Side-chain recognition between a minibinder and UbiT

The target is UbiT, a ubiquinone biosynthesis accessory factor from Salinivibrio. Its site is a largely nonpolar surface formed by a proline-rich loop near the amino terminus, the helical segments that follow, and a helix near the carboxyl terminus.

Target sequence: MLVNPITQQPLALPLPQPNLITPGLKAITQLPHGLQAQMLTKVMNTAFAVPLAEDEFDFLAGRTIRIGLRDLNANWFVSLNEDNQLLVRLSGEEDASIEGDWLAFLKMATHYCDPDTLFFQRQLSISGDTELGLHVKNLLDSLEIDTLPKPLARSLTLSHHYLTKLAL

The binder has 87 residues and meets this surface with two helices and their connecting loop.

Starting binder sequence: NEDIRRLKVIISFLKAMIAAVKKNLRQFAAVDVKGDGDLQEEKRFALIFLNRYKKADEAFLKFVEKELKKAEAKDAADKANGGHHHN

Computed backbone of the complex, before any changes:
């Protein structure tokens, strides 16, 4: 009788599936180019303000990493400018790339599983200068939730619970 | 104007998504889970998650609506100043 109106499955109190969240993330990628880059740049500098102030992004100086989100058809080129701020562009040349679906990046960011498992299973892949890509992975793996802005820390905690419950 | 067109498409899409999430929230809130503590906890978490997702979508919609108003004002100002080019 009762069904989940989004998944059309019989009610076994399912959590929102990724197919509910993916369209919202795609809307971000449809923003006009300049606005999208500006918004992402602001979000990243806000999220990583503490490690930026601690010079943990020095490995990125003069370099560019591409974050490839396959299911969103998005490519975010991240670099560090001379003011020690991250800069996101939607095009360019990269020294290394990390590519996968948005859910794989979330699993890594929330420590849902060992990041090396994601790479072994090909959920995430690094190409180009793999040393650079591994620096990014190790930085994200080392971040403590209490060094993040409170809204982000709460979102990651909620996302971790979501992934734990979604386990199927 | 291409920027205005894109913003309008995004707004329409977000409104449809928010409506779908609101419907999902109402349907899950109505599910009777008395006598099952595990299902009660799962229901509570799902409602929290859905409500936070809805609020995020609503905030993004407000952001895009604000950007659309800016883009429309700029376009109107450009037209008032004789901003068309030799074409």
């Amino acid at each position: 009788m009762l069904v989940n109106p989004i998944t059309q499955q019989p009610l076994a109190l399912p959590l929102p599936q990724p197919n509910l969240i993916t369209p919202g993330l795609k809307a971000i990628t449809q923003l006009p180019h300049g606005l999208q880059a500006q918004m992402l740049t602001k979000v990243m500098n806000t999220a990583f303000a503490v490690p930026l102030a601690e010079d943990e992004f020095d490995f990125l100086a003069g370099r560019t990493i591409r974050i490839g989100l396959r299911d969103l058809n998005a490519n975010w080129f991240v670099s560090l400018n001379e003011d020690n701020q991250l800069l996101v562009r939607l095009s360019g040349e990269e020294d290394a790339s990390i590519e996968g679906d948005w859910l794989a990046f979330l699993k890594m960011a929330t420590h849902y599983c060992d990041p090396d498992t994601l790479f072994f299973q090909r959920q995430l892949s690094i190409s180009g200068d793999t040393e650079l890509g591994l620096h990014v992975k190790n930085l994200l793996d080392s971040l403590e939730i209490d060094t993040l802005p409170k809204p982000l820390a709460r979102s990651l905690t909620l996302s971790h619970h979501y992934l734990t419950k979604l386990a199927l | 104007n291409e920027d205005i067109r894109r913003l309008k498409v995004i707004i329409s899409f977000l409104k449809a998504m928010i409506a779908a999430v609101k419907k999902n929230l109402r349907q899950f809130a109505a599910v009777d889970v008395k006598g099952d503590g595990d299902l009660q906890e799962e229901k509570r978490f799902a409602l929290i998650f859905l409500n936070r997702y809805k609020k995020a979508d609503e905030a993004f919609l407000k952001f895009v609506e604000k950007e659309l108003k800016k883009a429309e004002a700029k376009d109107a100002a450009d037209k008032a100043n004789g901003g068309h080019h030799h074409n």

All structures and effects on binding described here are computational predictions, not measurements. Each step makes substitutions in the template, meaning the best binder so far, and is judged against it.

Step 1. Glycine goes in place of Met17, which rests against target Pro23 from the binder's first helix. The predicted result is poorer binding, and the template stands. The variant has no reliable pose, but glycine probably both removes a nonpolar contact and loosens the helix.

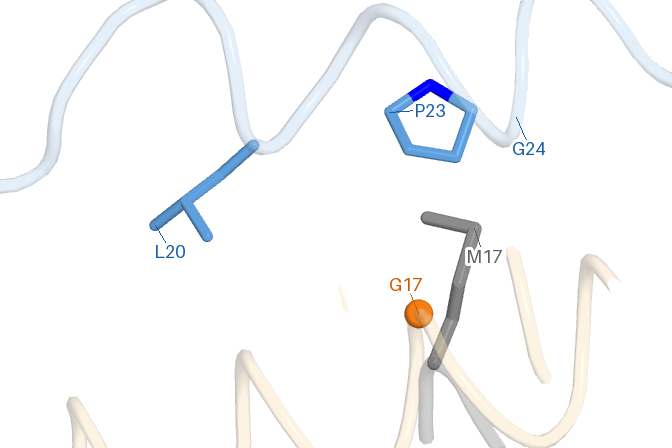
Glycine in place of Met17 near target Leu20, Pro23 and Gly24, with the old side chain gray, the new residue orange and the target blue. Only one of the repeated predictions is pictured each time, with dashes for its possible hydrogen bonds; the text counts only contacts that most of the models share.

Step 2. The first helix receives asparagine in place of Arg6 and methionine in place of Asn24. Arg6 hydrogen-bonds to the backbone of target Gln30 and touches Pro32, while Asn24 has no steady partner. The pair seems unfavorable to modelled binding and is dropped. No dependable pose emerges. Asparagine may be too short to replace the arginine's bond, though either substitution could be responsible.

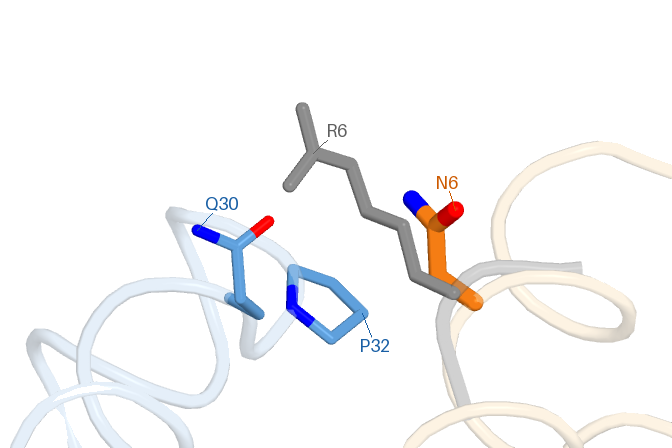
Asparagine in place of Arg6, near target Gln30 and Pro32.

Step 3. The second helix takes leucine in place of Lys43, which touches target Leu13, and tyrosine in place of Phe49, which lies among target Pro16, Ile21, Leu158 and Tyr162. Severe impairment of predicted binding follows, so neither is kept. The variant cannot be placed with confidence. Burying a hydroxyl in this nonpolar cluster may be costly, but the two effects are not separated.

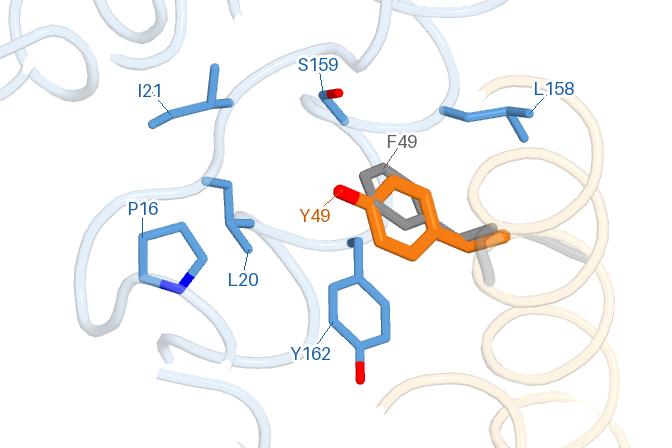
Tyrosine in place of Phe49, among target Pro16, Leu20, Ile21, Leu158, Ser159 and Tyr162.

Step 4. Arginine goes in place of Phe60, a second-helix residue lying against target Ala27, Ile28 and Leu31. The computed verdict is far poorer binding, and the template stays. The new pose is uncertain; presumably this hydrophobic patch offers a charged group nothing in return for the water it must shed.

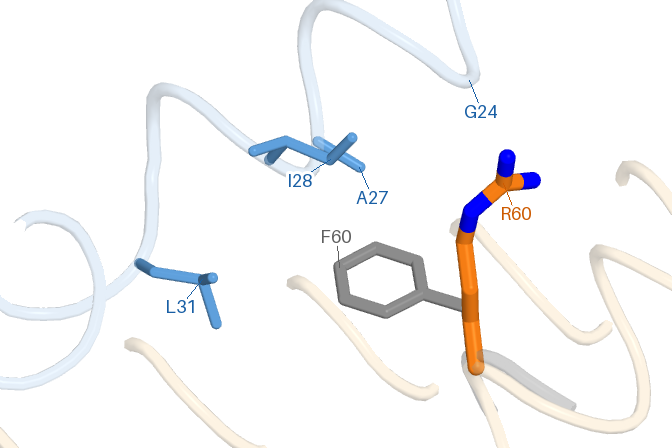
Arginine in place of Phe60, overlaid on the template's pose, with target Gly24, Ala27, Ile28 and Leu31.

Step 5. Glutamate goes in place of Ile48, which only grazes target Leu158 from the second helix. The substitution appears favorable to predicted binding and enters the template. Glu48 forms a salt bridge with target Arg154 and lies against Leu158. Binder Ala46 gains contact with target Pro16 and a backbone hydrogen bond to Tyr162, while binder Arg6 eases off target Pro32. The likely benefit is a charge pair where isoleucine contributed little.

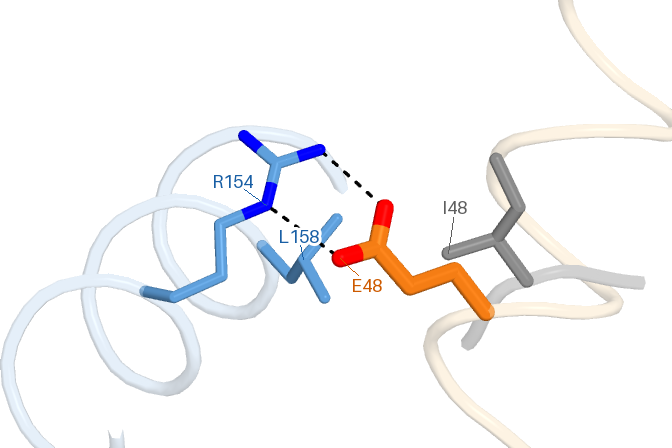
Glutamate in place of Ile48, beside target Arg154 and Leu158.

Step 6. The second helix receives leucine in place of Phe45, which in this template touches target His161. Enhanced binding is predicted, and the leucine is carried forward. It keeps the His161 contact, and binder Glu48 now also packs against target Arg154. A smaller side chain may let the neighboring salt bridge settle.

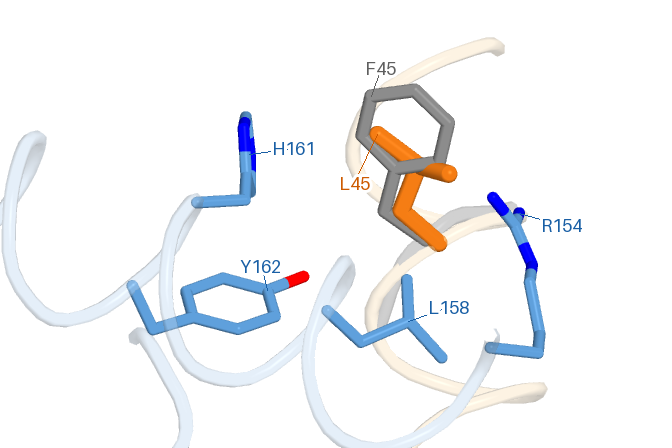
Leucine in place of Phe45, with target Arg154, Leu158, His161 and Tyr162.

Step 7. Glycine again goes in place of Met17, which now covers target Pro23 and Gly24. The prediction is poorer binding, so methionine remains. Gly17 makes no steady contact. Binder Leu14 takes over from Phe13 against target Ala27, and binder Glu42 leaves target Leu15, suggesting that the loss disturbs packing beyond the position itself.

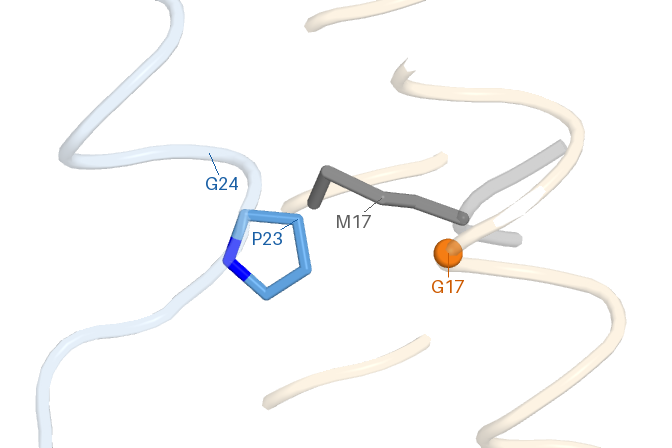
Glycine in place of Met17, opposite target Pro23 and Gly24.

Step 8. Tyrosine goes in place of Leu39, which brushes target Leu13 from early in the second helix. The change seems of little consequence for computed binding and is not adopted. Tyrosine touches Leu13 just as lightly, so its ring probably buries little extra surface.

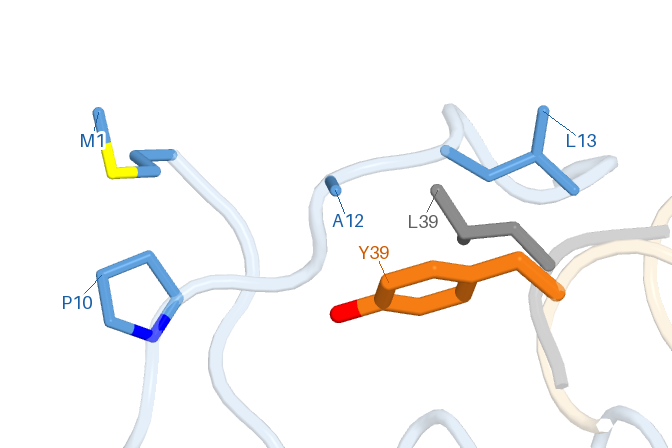
Tyrosine in place of Leu39, near target Met1, Pro10, Ala12 and Leu13.

Step 9. The first helix takes isoleucine in place of Leu7, a neighbor of target Pro32. Essentially no net effect on binding is predicted, and the template is unchanged. Ile7 reaches target Pro32 and Leu35, while binder Lys43 and Phe63 meet target Leu13 and Leu35, respectively. These added contacts bring no evident advantage.

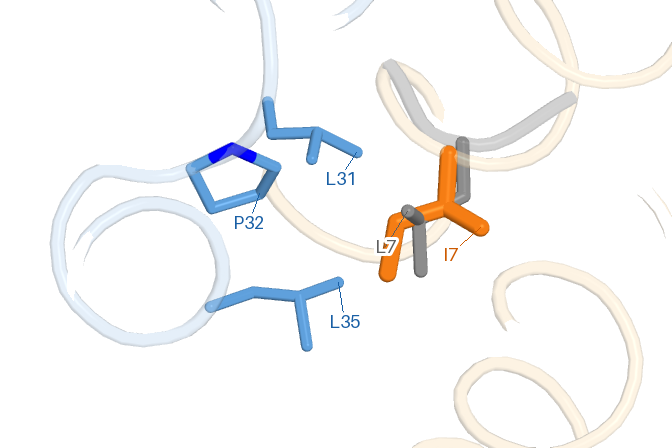
Isoleucine in place of Leu7, with target Leu31, Pro32 and Leu35.

Step 10. Lysine goes in place of Leu7, which touches target Pro32, and valine in place of Phe28, which spans target Leu13, Pro14 and Pro16 from the end of the first helix. Predicted binding is far poorer, and the pair is discarded. With no trustworthy pose, one can only suspect the charge beside a nonpolar patch, the smaller side chain at position 28, or their combination.

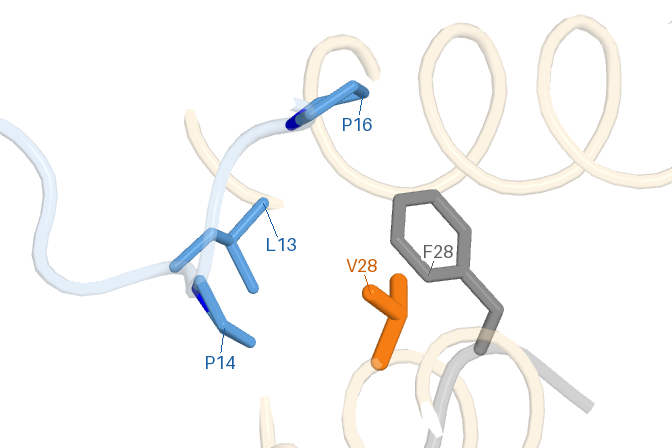
Valine in place of Phe28, beside target Leu13, Pro14 and Pro16.

Step 11. The first helix receives glutamate in place of Arg6, now only skimming target Gln30, Leu31 and Pro32, and tryptophan in place of Phe13, which rests on target Pro23 and Ala27. Together they appear strongly unfavorable to modelled binding and are not kept. The pose is unresolved. Glutamate cannot donate hydrogen bonds to backbone carbonyls, and tryptophan may crowd the target helix; either could matter.

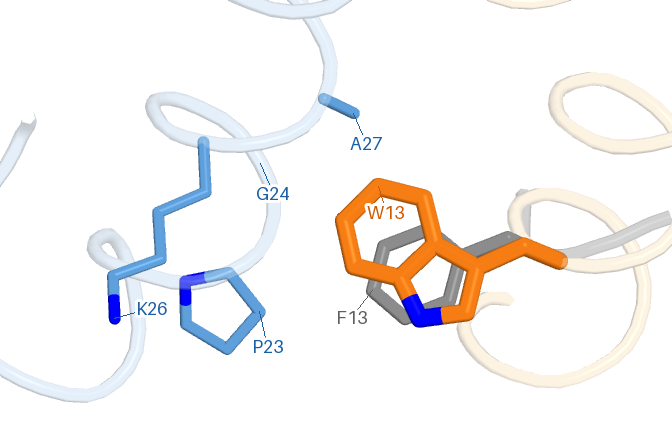
Tryptophan in place of Phe13, overlaid on the template's pose, with target Pro23, Gly24, Lys26 and Ala27.

Step 12. Isoleucine goes in place of Leu39, still in glancing contact with target Leu13. No appreciable change in predicted binding follows, and leucine stays. Isoleucine's contact is equally faint, which, as with tyrosine, suggests a tolerant position at the rim.

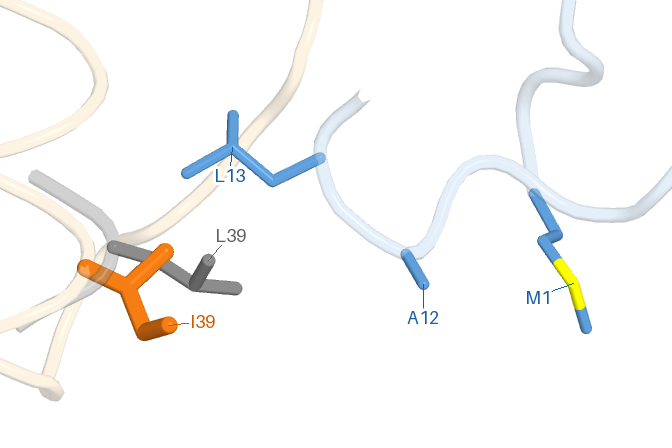
Isoleucine in place of Leu39, near target Met1, Ala12 and Leu13.

Step 13. The first helix takes alanine in place of Ile10, which lies against target Gln30 and Leu31, and valine in place of Phe28, which covers target Leu13, Pro14 and Pro16. The computed result is improved binding, and both join the template. Ala10 touches target Ala27, and Val28 retains only Pro14. Binder Arg6 now packs against target Leu31 and hydrogen-bonds to its backbone and that of Thr29, although binder Ala46, Glu48 and Phe60 lose some packing. Alanine may let the helix approach more closely, but its effect is not isolated. Valine's acceptance here casts suspicion on the lysine in step 10.

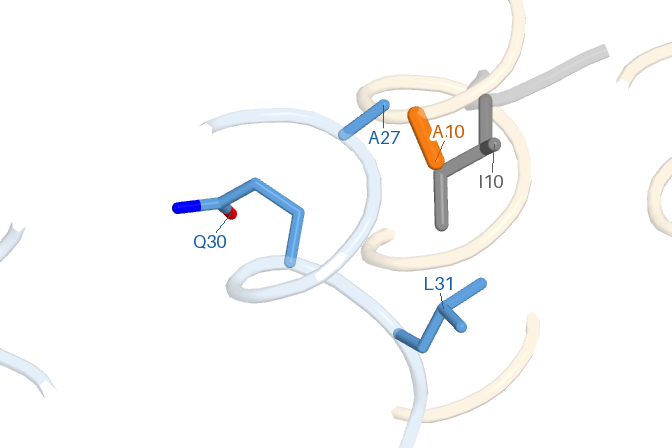
Alanine in place of Ile10, with target Ala27, Gln30 and Leu31.

Step 14. The second helix receives valine in place of Glu42 and tryptophan in place of Tyr53. Glu42 touches target Leu13, Leu15 and His161 and hydrogen-bonds to His161 and Tyr162; Tyr53 lies against target Leu20 and Ile21 and bonds to their backbone. The pair seems highly unfavorable to predicted binding, so the template holds. Val42 meets target Pro14, Leu15 and Leu158, and Trp53 stays on Leu20 and Ile21, but neither keeps those hydrogen bonds. Contacts along the first helix shift too. Loss of the glutamate's bonds, the bulk of tryptophan, or both may be responsible.

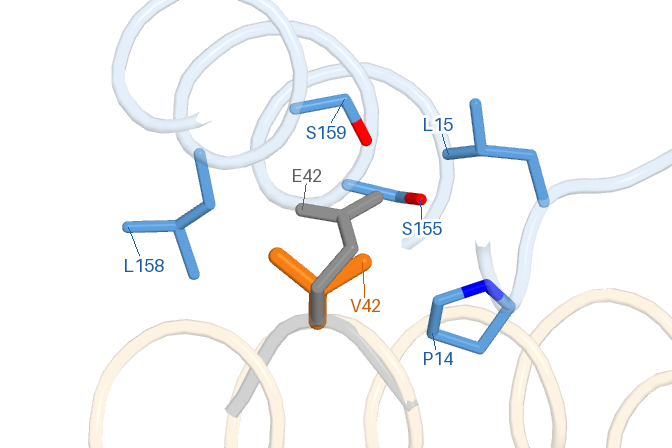
Valine in place of Glu42, with the template overlaid on the new pose, near target Pro14, Leu15, Ser155, Leu158 and Ser159.

Step 15. Leucine goes in place of Tyr53, which packs against target Leu20 and Ile21 and hydrogen-bonds to their backbone. Predicted binding is enhanced, and the substitution is kept. Leu53 touches only Ile21, while binder Met17 trades target Gly24 for Ile21. The tyrosine's hydrogen bonds thus appear dispensable, and a compact aliphatic group may fit better than a ring.

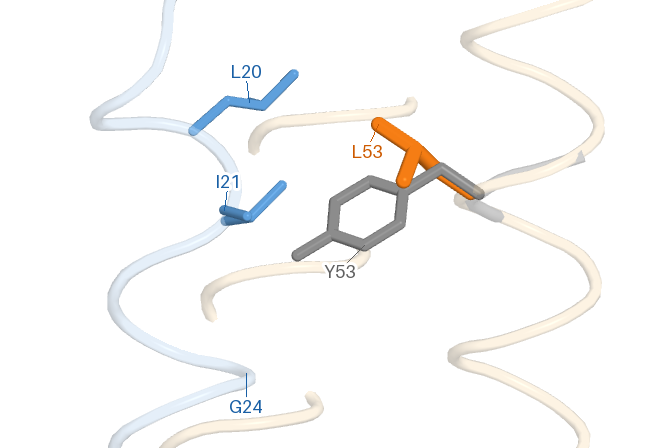
Leucine in place of Tyr53, beside target Leu20, Ile21 and Gly24.

The best design overall carries Ala10, Val28, Leu45, Glu48 and Leu53. Its interface is modelled with confidence, and its predicted binding is far better than that of the start.

Final binder sequence: NEDIRRLKVAISFLKAMIAAVKKNLRQVAAVDVKGDGDLQEEKRLALEFLNRLKKADEAFLKFVEKELKKAEAKDAADKANGGHHHN

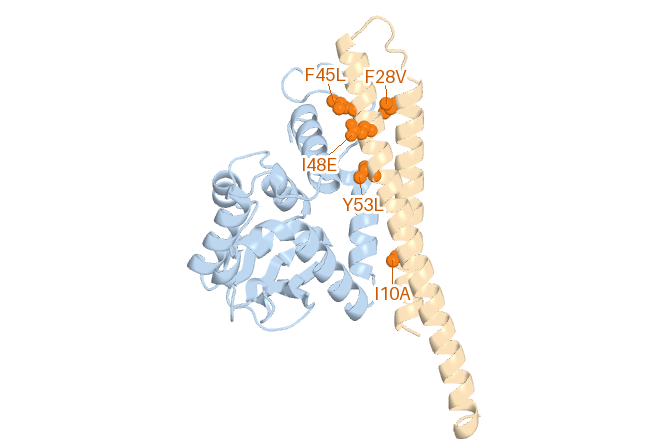
The final complex, with the target pale blue, the binder pale orange and side chains that differ from the start as orange spheres.

The predictions favor a nonpolar binder face with a few well-placed polar groups. Binder Phe49 lies between the target's loop and its carboxyl-terminal helix, Phe60 covers target Ile28, Leu31 and Met39, and binder Phe13 and Met17 rest on target Pro23. Around these, smaller nonpolar side chains are preferred: leucine at binder positions 45 and 53, and alanine at 10 together with valine at 28. Among the binder's polar groups, Arg6 bonds to the target backbone from Thr29 to Leu31, Glu42 to target His161 and Tyr162, and Glu48 pairs with target Arg154. Binder position 39 accepts leucine, isoleucine or tyrosine, and position 7 leucine or isoleucine.

The predictions disfavor glycine at binder position 17 and arginine at 60. With less certainty, because these occur only in paired substitutions, they also argue against lysine at 7, tyrosine at 49, tryptophan at 13 or 53, and giving up Arg6 or Glu42.